Mutating a helical minibinder against an Archaeoglobales tRNA-binding domain-containing protein

This site poses a problem of mixed chemistry. Arginines and acidic residues lie among prolines and isoleucines, so a binder must cover nonpolar surface without stranding charged groups away from water. The target is a tRNA-binding domain-containing protein from Archaeoglobales, and the binder is a 70-residue minibinder that faces it with two helices. All structures and outcomes here are computed predictions, with no measured affinity behind them.

Target sequence: MKFEDIIELLRAKGYEVEYGLTISFDVSGETFKAFADAIAVVNGSRHILVKREEVARPLTPLERRTIAIARLFNVFGFAILTNEVEVSVLDVLNGKRVSIEEIPNADEVLLRQIDFDEEREKRIVAAIGSIRCSCCEDRCTI

Starting binder sequence: NRSYEKEWKQLFEDFEDHFQQFNKMLEWLKRNREKLKDKKFREYVRDYFRAFIKWFIRLIRRFLRLLRAQ

Structure prediction before any mutation:
């Protein structure tokens, strides 16, 4: 399922969609940036985060990182991860893979608030990003 | 004498979190071995394992530093 198909689906379900968002945070003296390709919004509240990856990139090793990114963006509903061929839909509350049909219509959304260890989520995002950008400048966007 | 309780907690949390990811990747590979025919797929698997090894070495160094600080 392509990124554009996911966005079309979310708009058809009644979500508003914001694009190209970043957040910055520090872990052990290093600055990291996390990127969301899209965030679906209902009644002014963020509910679904979408991340786009390269074709053929395995999604499974990226799922926990994507949940962490969603939590750091204050998105507590779902995280959707695509490599343009496959799609993985993740429940941000419990971290489990669910089917895309479990995404509610916007008018049926029950907004969540999750207590989570923000610093632990930052360390999860940084661990993979740090490995890939160990000798680079501030170009480690995750 | 400082106990380093927070540093120990963080070390074990980081190990738990990344070991779970490693196990998920192994289970996925078992189900998807036929994808190893694809060169790009093999490169991503190699890069993942290489990254995990680098991370694990850093974890071991953190562990040794905490032992010395006791």
């Amino acid at each position: 399922m392509k990124f554009e198909d996911i966005i079309e689906l979310l708009r058809a379900k009644g979500y508003e969609v914001e694009y190209g968002l970043t957040i910055s945070f520090d872990v052990s003296g290093e600055t990291f940036k996390a990127f969301a390709d899209a965030i679906a919004v209902v009644n002014g509240s963020r509910h679904i985060l979408v991340k786009r990856e390269e074709v053929a990139r395995p999604l499974t090793p990226l799922e926990r990182r994507t949940i962490a990114i969603a939590r750091l963006f204050n998105v507590f509903g779902f995280a959707i991860l695509t490599n343009e061929v496959e799609v993985s839909v993740l429940d941000v509350l419990n971290g489990k893979r669910v089917s895309i049909e479990e995404i509610p219509n916007a008018d049926e959304v029950l907004l969540r608030q999750i207590d989570f260890d923000e610093e632990r989520e930052k360390r999860i995002v940084a661990a993979i990003g740090s490995i890939r950008c160990s000798c680079c400048e501030d170009r480690c966007t995750i | 004498n400082r106990s380093y309780e927070k540093e120990w907690k963080q070390l074990f949390e980081d190990f738990e979190d990344h070991f779970q990811q490693f196990n998920k990747m192994l289970e996925w590979l078992k189900r998807n071995r036929e994808k190893l025919k694809d060169k790009k797929f093999r490169e991503y698997v190699r890069d993942y394992f290489r990254a995990f090894i680098k991370w694990f070495i850093r974890l071991i160094r953190r562990f040794l530093r905490l032992l010395r600080a006791q």

Each candidate is made from the best design so far, the incumbent, and compared with it. Mutations always refer to the binder.

(1) E13Y and Q21G alter the first helix, where E13 forms salt bridges with target R120 and R123, and Q21 lies against target R64. The pair is predicted to be severely damaging. No reliable bound arrangement emerges. Glycine may weaken the helix, or tyrosine may fit poorly, but their effects cannot be separated.

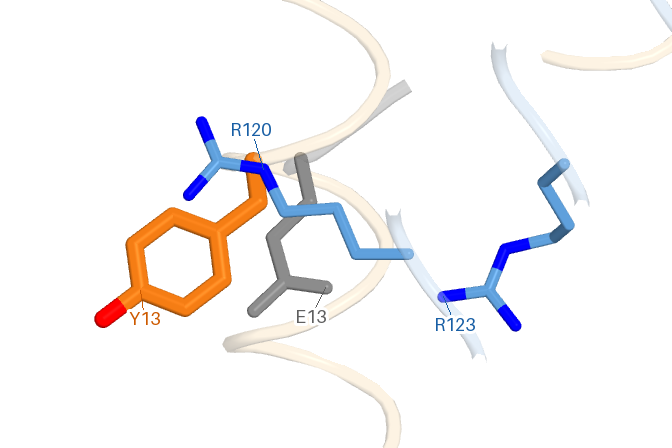
E13Y beside target R120 and R123, with the old side chain gray, the new one orange and target residues blue. Each close-up shows one of several predicted models, with close polar atoms joined by dashes; only those that persist from model to model count as bonds in the text.

(2) F41M replaces a second-helix phenylalanine that rests on target P58. Predicted binding is improved, and this candidate becomes the incumbent. Methionine touches the same proline, so the contacts do not explain the gain; a flexible chain may simply fit better than a rigid ring.

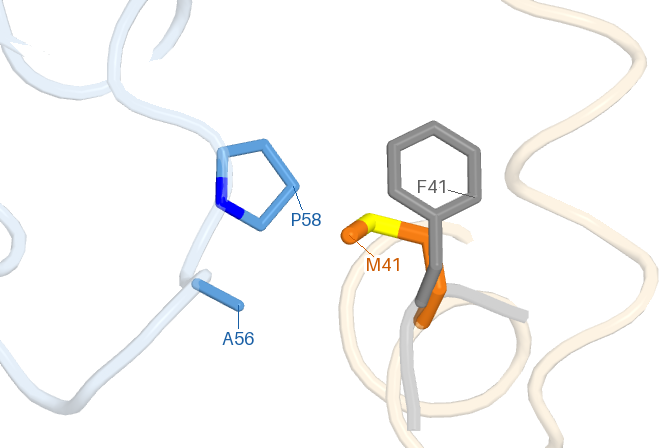
F41M with target A56 and P58.

(3) Q10D puts an acid in place of a first-helix glutamine lying along target R123. The predicted effect is negative. D10 gains a salt bridge with R123, but binder K6 now sits near that like-charged arginine, and binder W28 loses contact with target T60. These changes may outweigh the new pairing.

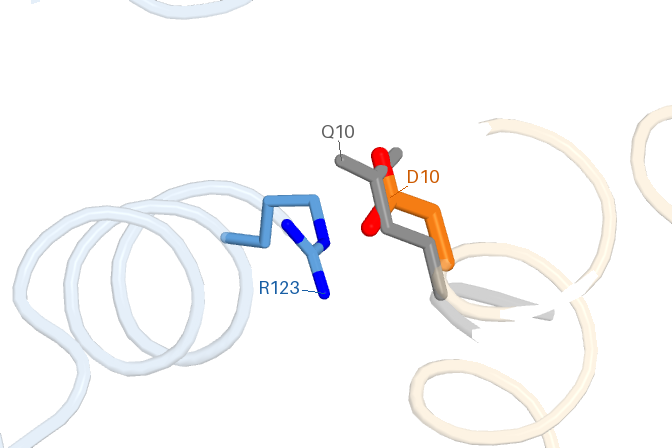
Q10D with target R123.

(4) Q21V changes the glutamine that touches target R64. It is predicted to be helpful and is carried forward. Valine keeps that contact and adds target P61, suggesting that a compact nonpolar group suits the proline ring and the arginine's hydrocarbon stem.

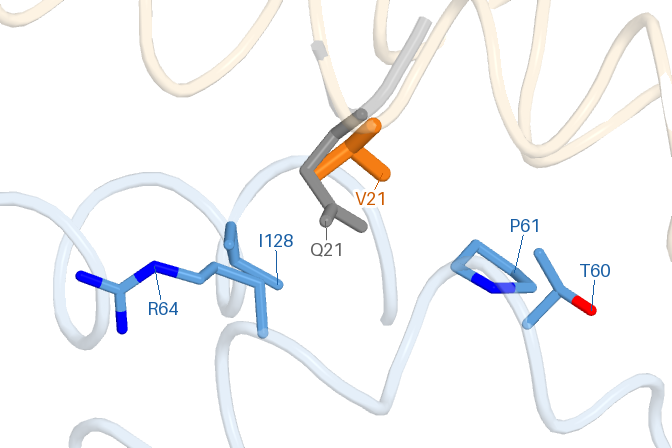
Q21V among target T60, P61, R64 and I128.

(5) D14N removes the charge from a first-helix aspartate that lies against target R123 and forms a salt bridge with it. Predicted binding is sharply reduced. Asparagine holds no persistent contact with the target. Since the two side chains are nearly the same size, the charge is probably what matters.

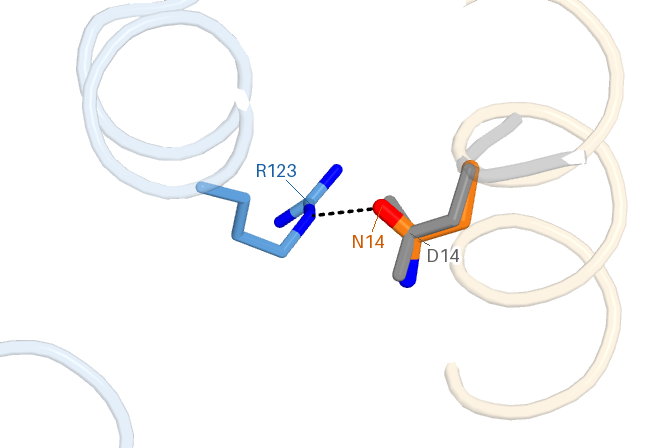
D14N with target R123.

(6) E16Q neutralizes another first-helix acid, this one paired with target R120. The mutation is predicted to be harmless but brings no gain, so the incumbent stays. Glutamine only grazes R120, which may be adequately served by binder E13 and D17.

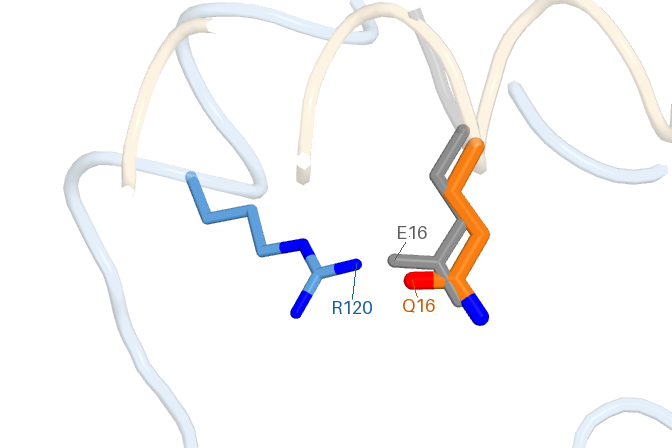
E16Q with target R120.

(7) D14Y places an aromatic ring at the aspartate paired with target R123. It is predicted to be very harmful. The model no longer settles on a dependable complex. As with asparagine, the negative charge is gone, and the extra bulk may compound the loss.

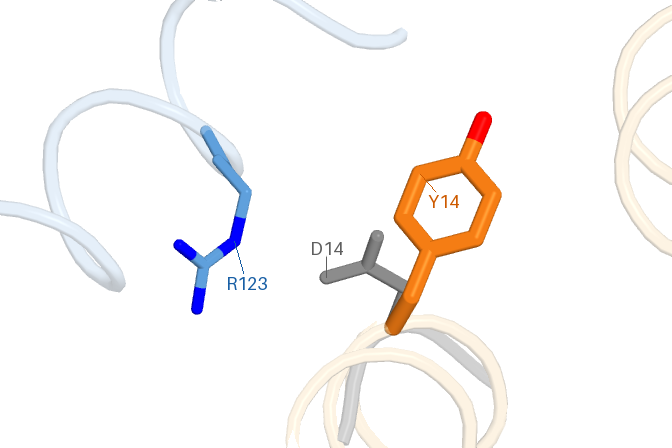
D14Y with target R123.

(8) Q10T and D17A shorten two first-helix residues: Q10 touches target R123, while D17 pairs with target R120 and contacts I124. Together they are predicted to be damaging. T10 still meets R123, but A17 scarcely reaches its partners, and binder E13 and E16 also lose their salt bridges to R120. Binder M25 and W55 pick up target P58 and A127, respectively. The disrupted network around R120 is a plausible cause, though neither mutation is tested alone.

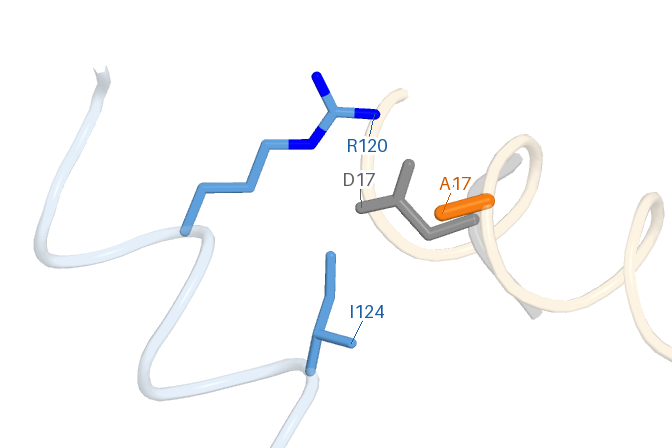
D17A with target R120 and I124.

(9) M41F restores phenylalanine where methionine meets target P58, now with V21 present. Predicted binding is reduced. The ring still touches P58, and binder M25 and Y44 gain contacts with target P58 and A56, respectively. The contacts offer no explanation, but the preference for methionine agrees with candidate 2.

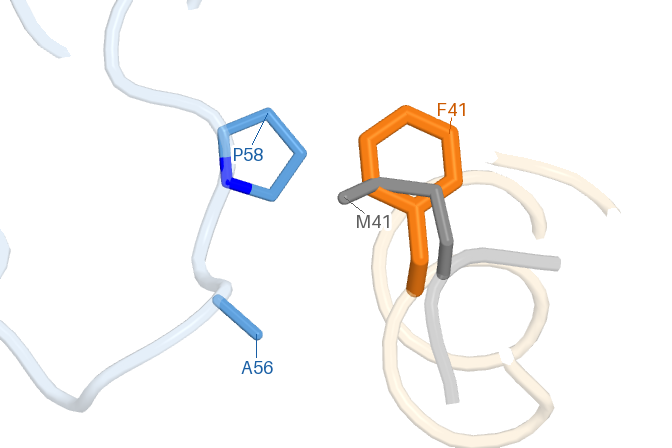
M41F with target A56 and P58.

(10) Q10D and A51M combine changes at the glutamine beside target R123 and a second-helix alanine touching target I131. The combination is predicted to be advantageous, and both mutations enter the incumbent. D10 forms a salt bridge with R123, while M51 offers I131 a longer nonpolar side chain. Q10D alone was unfavorable in candidate 3, which hints that methionine contributes, but that comparison lacked V21 and A51M is never isolated.

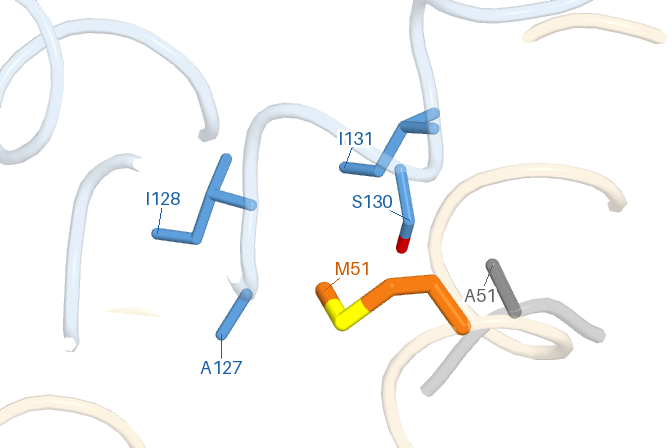
A51M among target A127, I128, S130 and I131.

(11) W28Y and Y44D change an aromatic residue on each helix. W28 covers target P58 and T60; Y44 lies against target E54, R57 and P58 and hydrogen-bonds to E54. The predicted effect is negative. Y28 keeps the tryptophan's partners, whereas D44 retains P58 but trades E54 for salt bridges with target R57 and R132. Binder K24 gains target T60, and binder V21 loses target P61. The new ion pairs may not repay the reduced aromatic surface, though either mutation could be responsible.

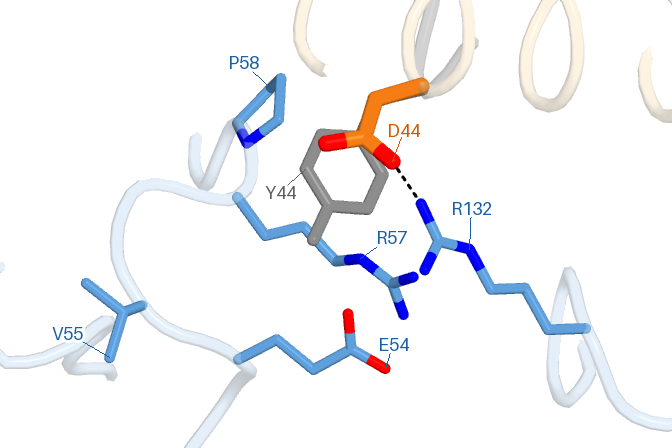
Y44D among target E54, V55, R57, P58 and R132.

(12) W28Q changes only the tryptophan over target P58 and T60. Predicted binding is greatly reduced. Glutamine merely brushes P58, T60 and P61, suggesting that this patch needs a broad, largely nonpolar surface against it.

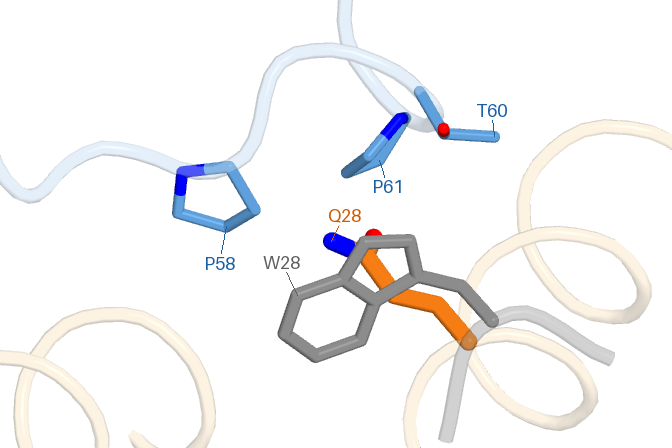
W28Q with target P58, T60 and P61.

(13) D38S alters a binder loop residue with no lasting target contact. Predicted binding is unchanged, and the mutation is not kept. Serine also stays clear of the target, as expected for a position outside the interface.

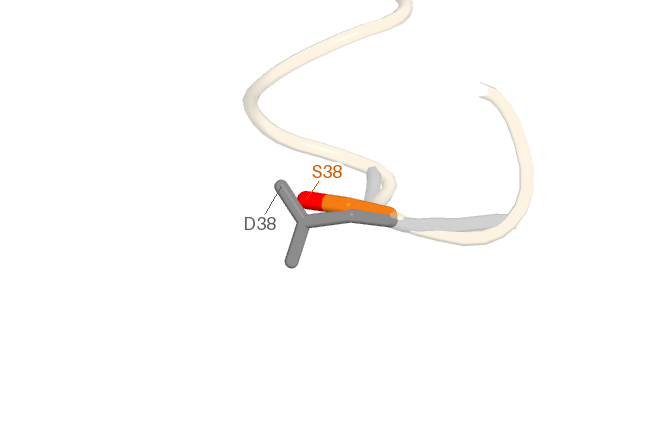
D38S, with no target residue close enough to be drawn.

(14) E13D and Y48D introduce an aspartate on each helix. E13 pairs with target R120 and R123 near the like-charged D117, and Y48 contacts target P61 and I131. The pair is predicted to be tolerated, without displacing the incumbent. D13 loses R123 but keeps R120, adding a backbone hydrogen bond. D48 keeps P61, loses I131 and forms salt bridges with target R57 and R132. Binder R58 hydrogen-bonds to the backbone of target A127, while binder V21 loses P61. Gains and losses may roughly cancel.

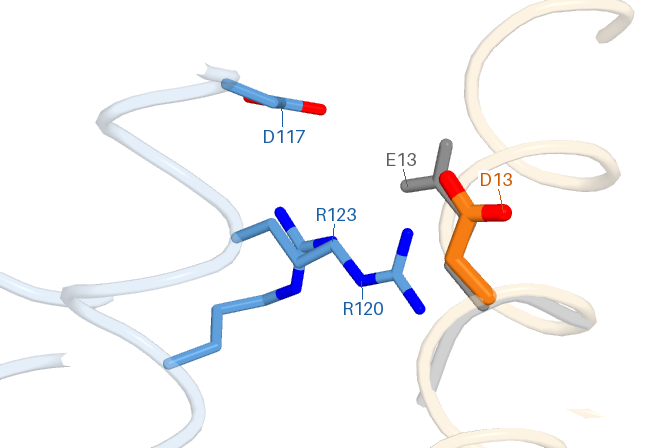
E13D with target D117, R120 and R123.

(15) E13K reverses the charge of the glutamate that bridges target R120 and R123 close to D117. Predicted binding is essentially unchanged, and E13 stays. Lysine pairs with D117 and still lies against R120. With both signs of charge nearby on the target, this position apparently finds a partner either way.

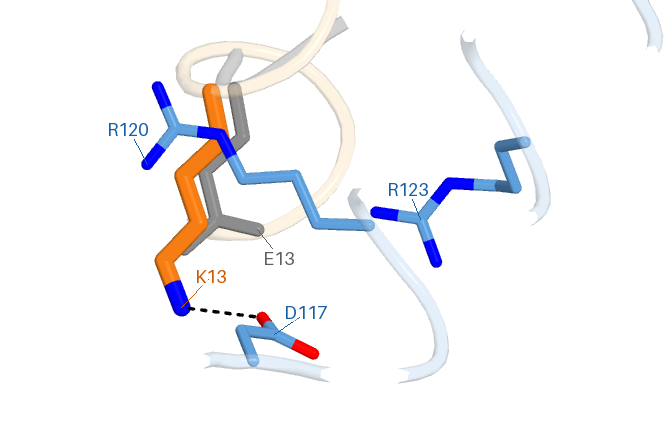
E13K with target D117, R120 and R123.

(16) E16S shortens the glutamate paired with target R120. It is predicted to be harmless, with no advantage over the incumbent. Serine makes no stable target contact, while binder H18 gains one with target I128. Together with E16Q, this suggests that the salt bridge is dispensable.

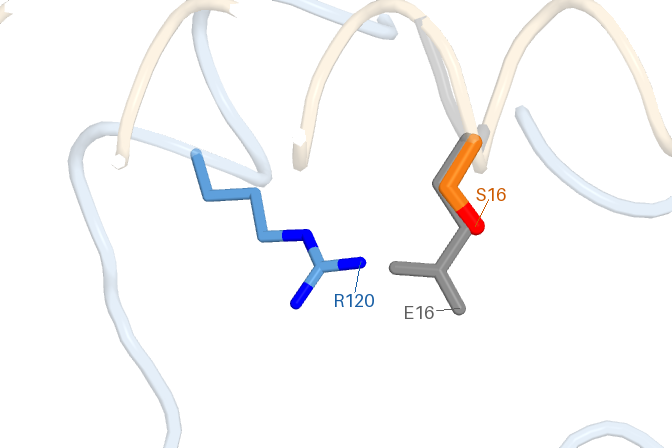
E16S with target R120.

(17) D10E lengthens the acid paired with target R123. The mutation is predicted to be tolerated, but no better, and is not adopted. Glutamate preserves the contact and the salt bridge, and binder H18 again reaches target I128. The flexible arginine can probably accommodate either length.

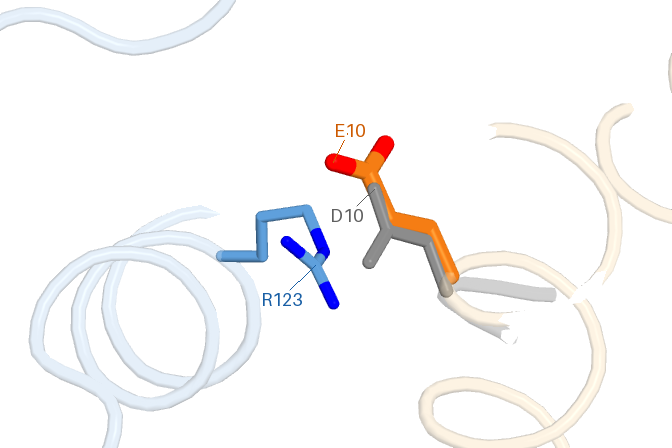
D10E with target R123.

The best design overall is candidate 10, which carries Q10D, Q21V, F41M and A51M. Its predicted binding is greatly improved over the starting design, and its interface is modelled with confidence.

Final binder sequence: NRSYEKEWKDLFEDFEDHFQVFNKMLEWLKRNREKLKDKKMREYVRDYFRMFIKWFIRLIRRFLRLLRAQ

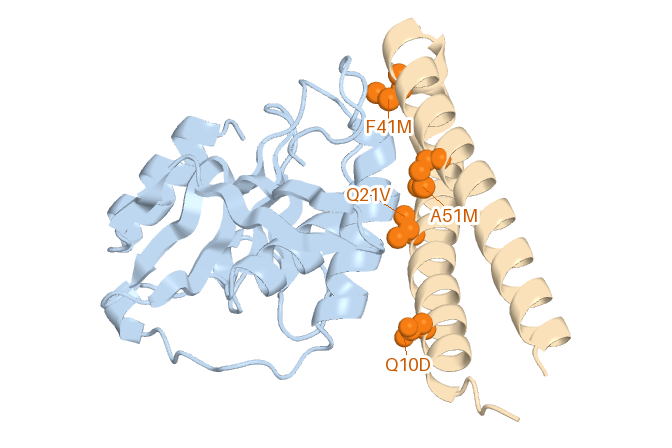
The final complex, with the target pale blue, the binder pale orange and side chains that differ from the start as orange spheres.

Against this target, the predictions favor acids facing the arginines and nonpolar side chains facing the prolines. The clearest needs are binder D14, paired with target R123, and a large aromatic residue such as W28 over target P58 and T60. Valine is preferred to glutamine at binder position 21, beside target P61 and R64, and methionine to phenylalanine at 41, beside P58. Methionine at 51, against target I131, is favored together with an acid at 10. Binder D17, paired with target R64 and R120 in the final model, and Y44 seem worth keeping, although each is changed only alongside another mutation.

Binder positions 16 and 38 appear permissive, and 13 accepts either charge. The predictions argue against neutralizing position 14, placing a smaller polar residue at 28, or combining tyrosine at 13 with glycine at 21. They also caution against assuming that an added salt bridge helps, since several candidates gain one with no predicted benefit.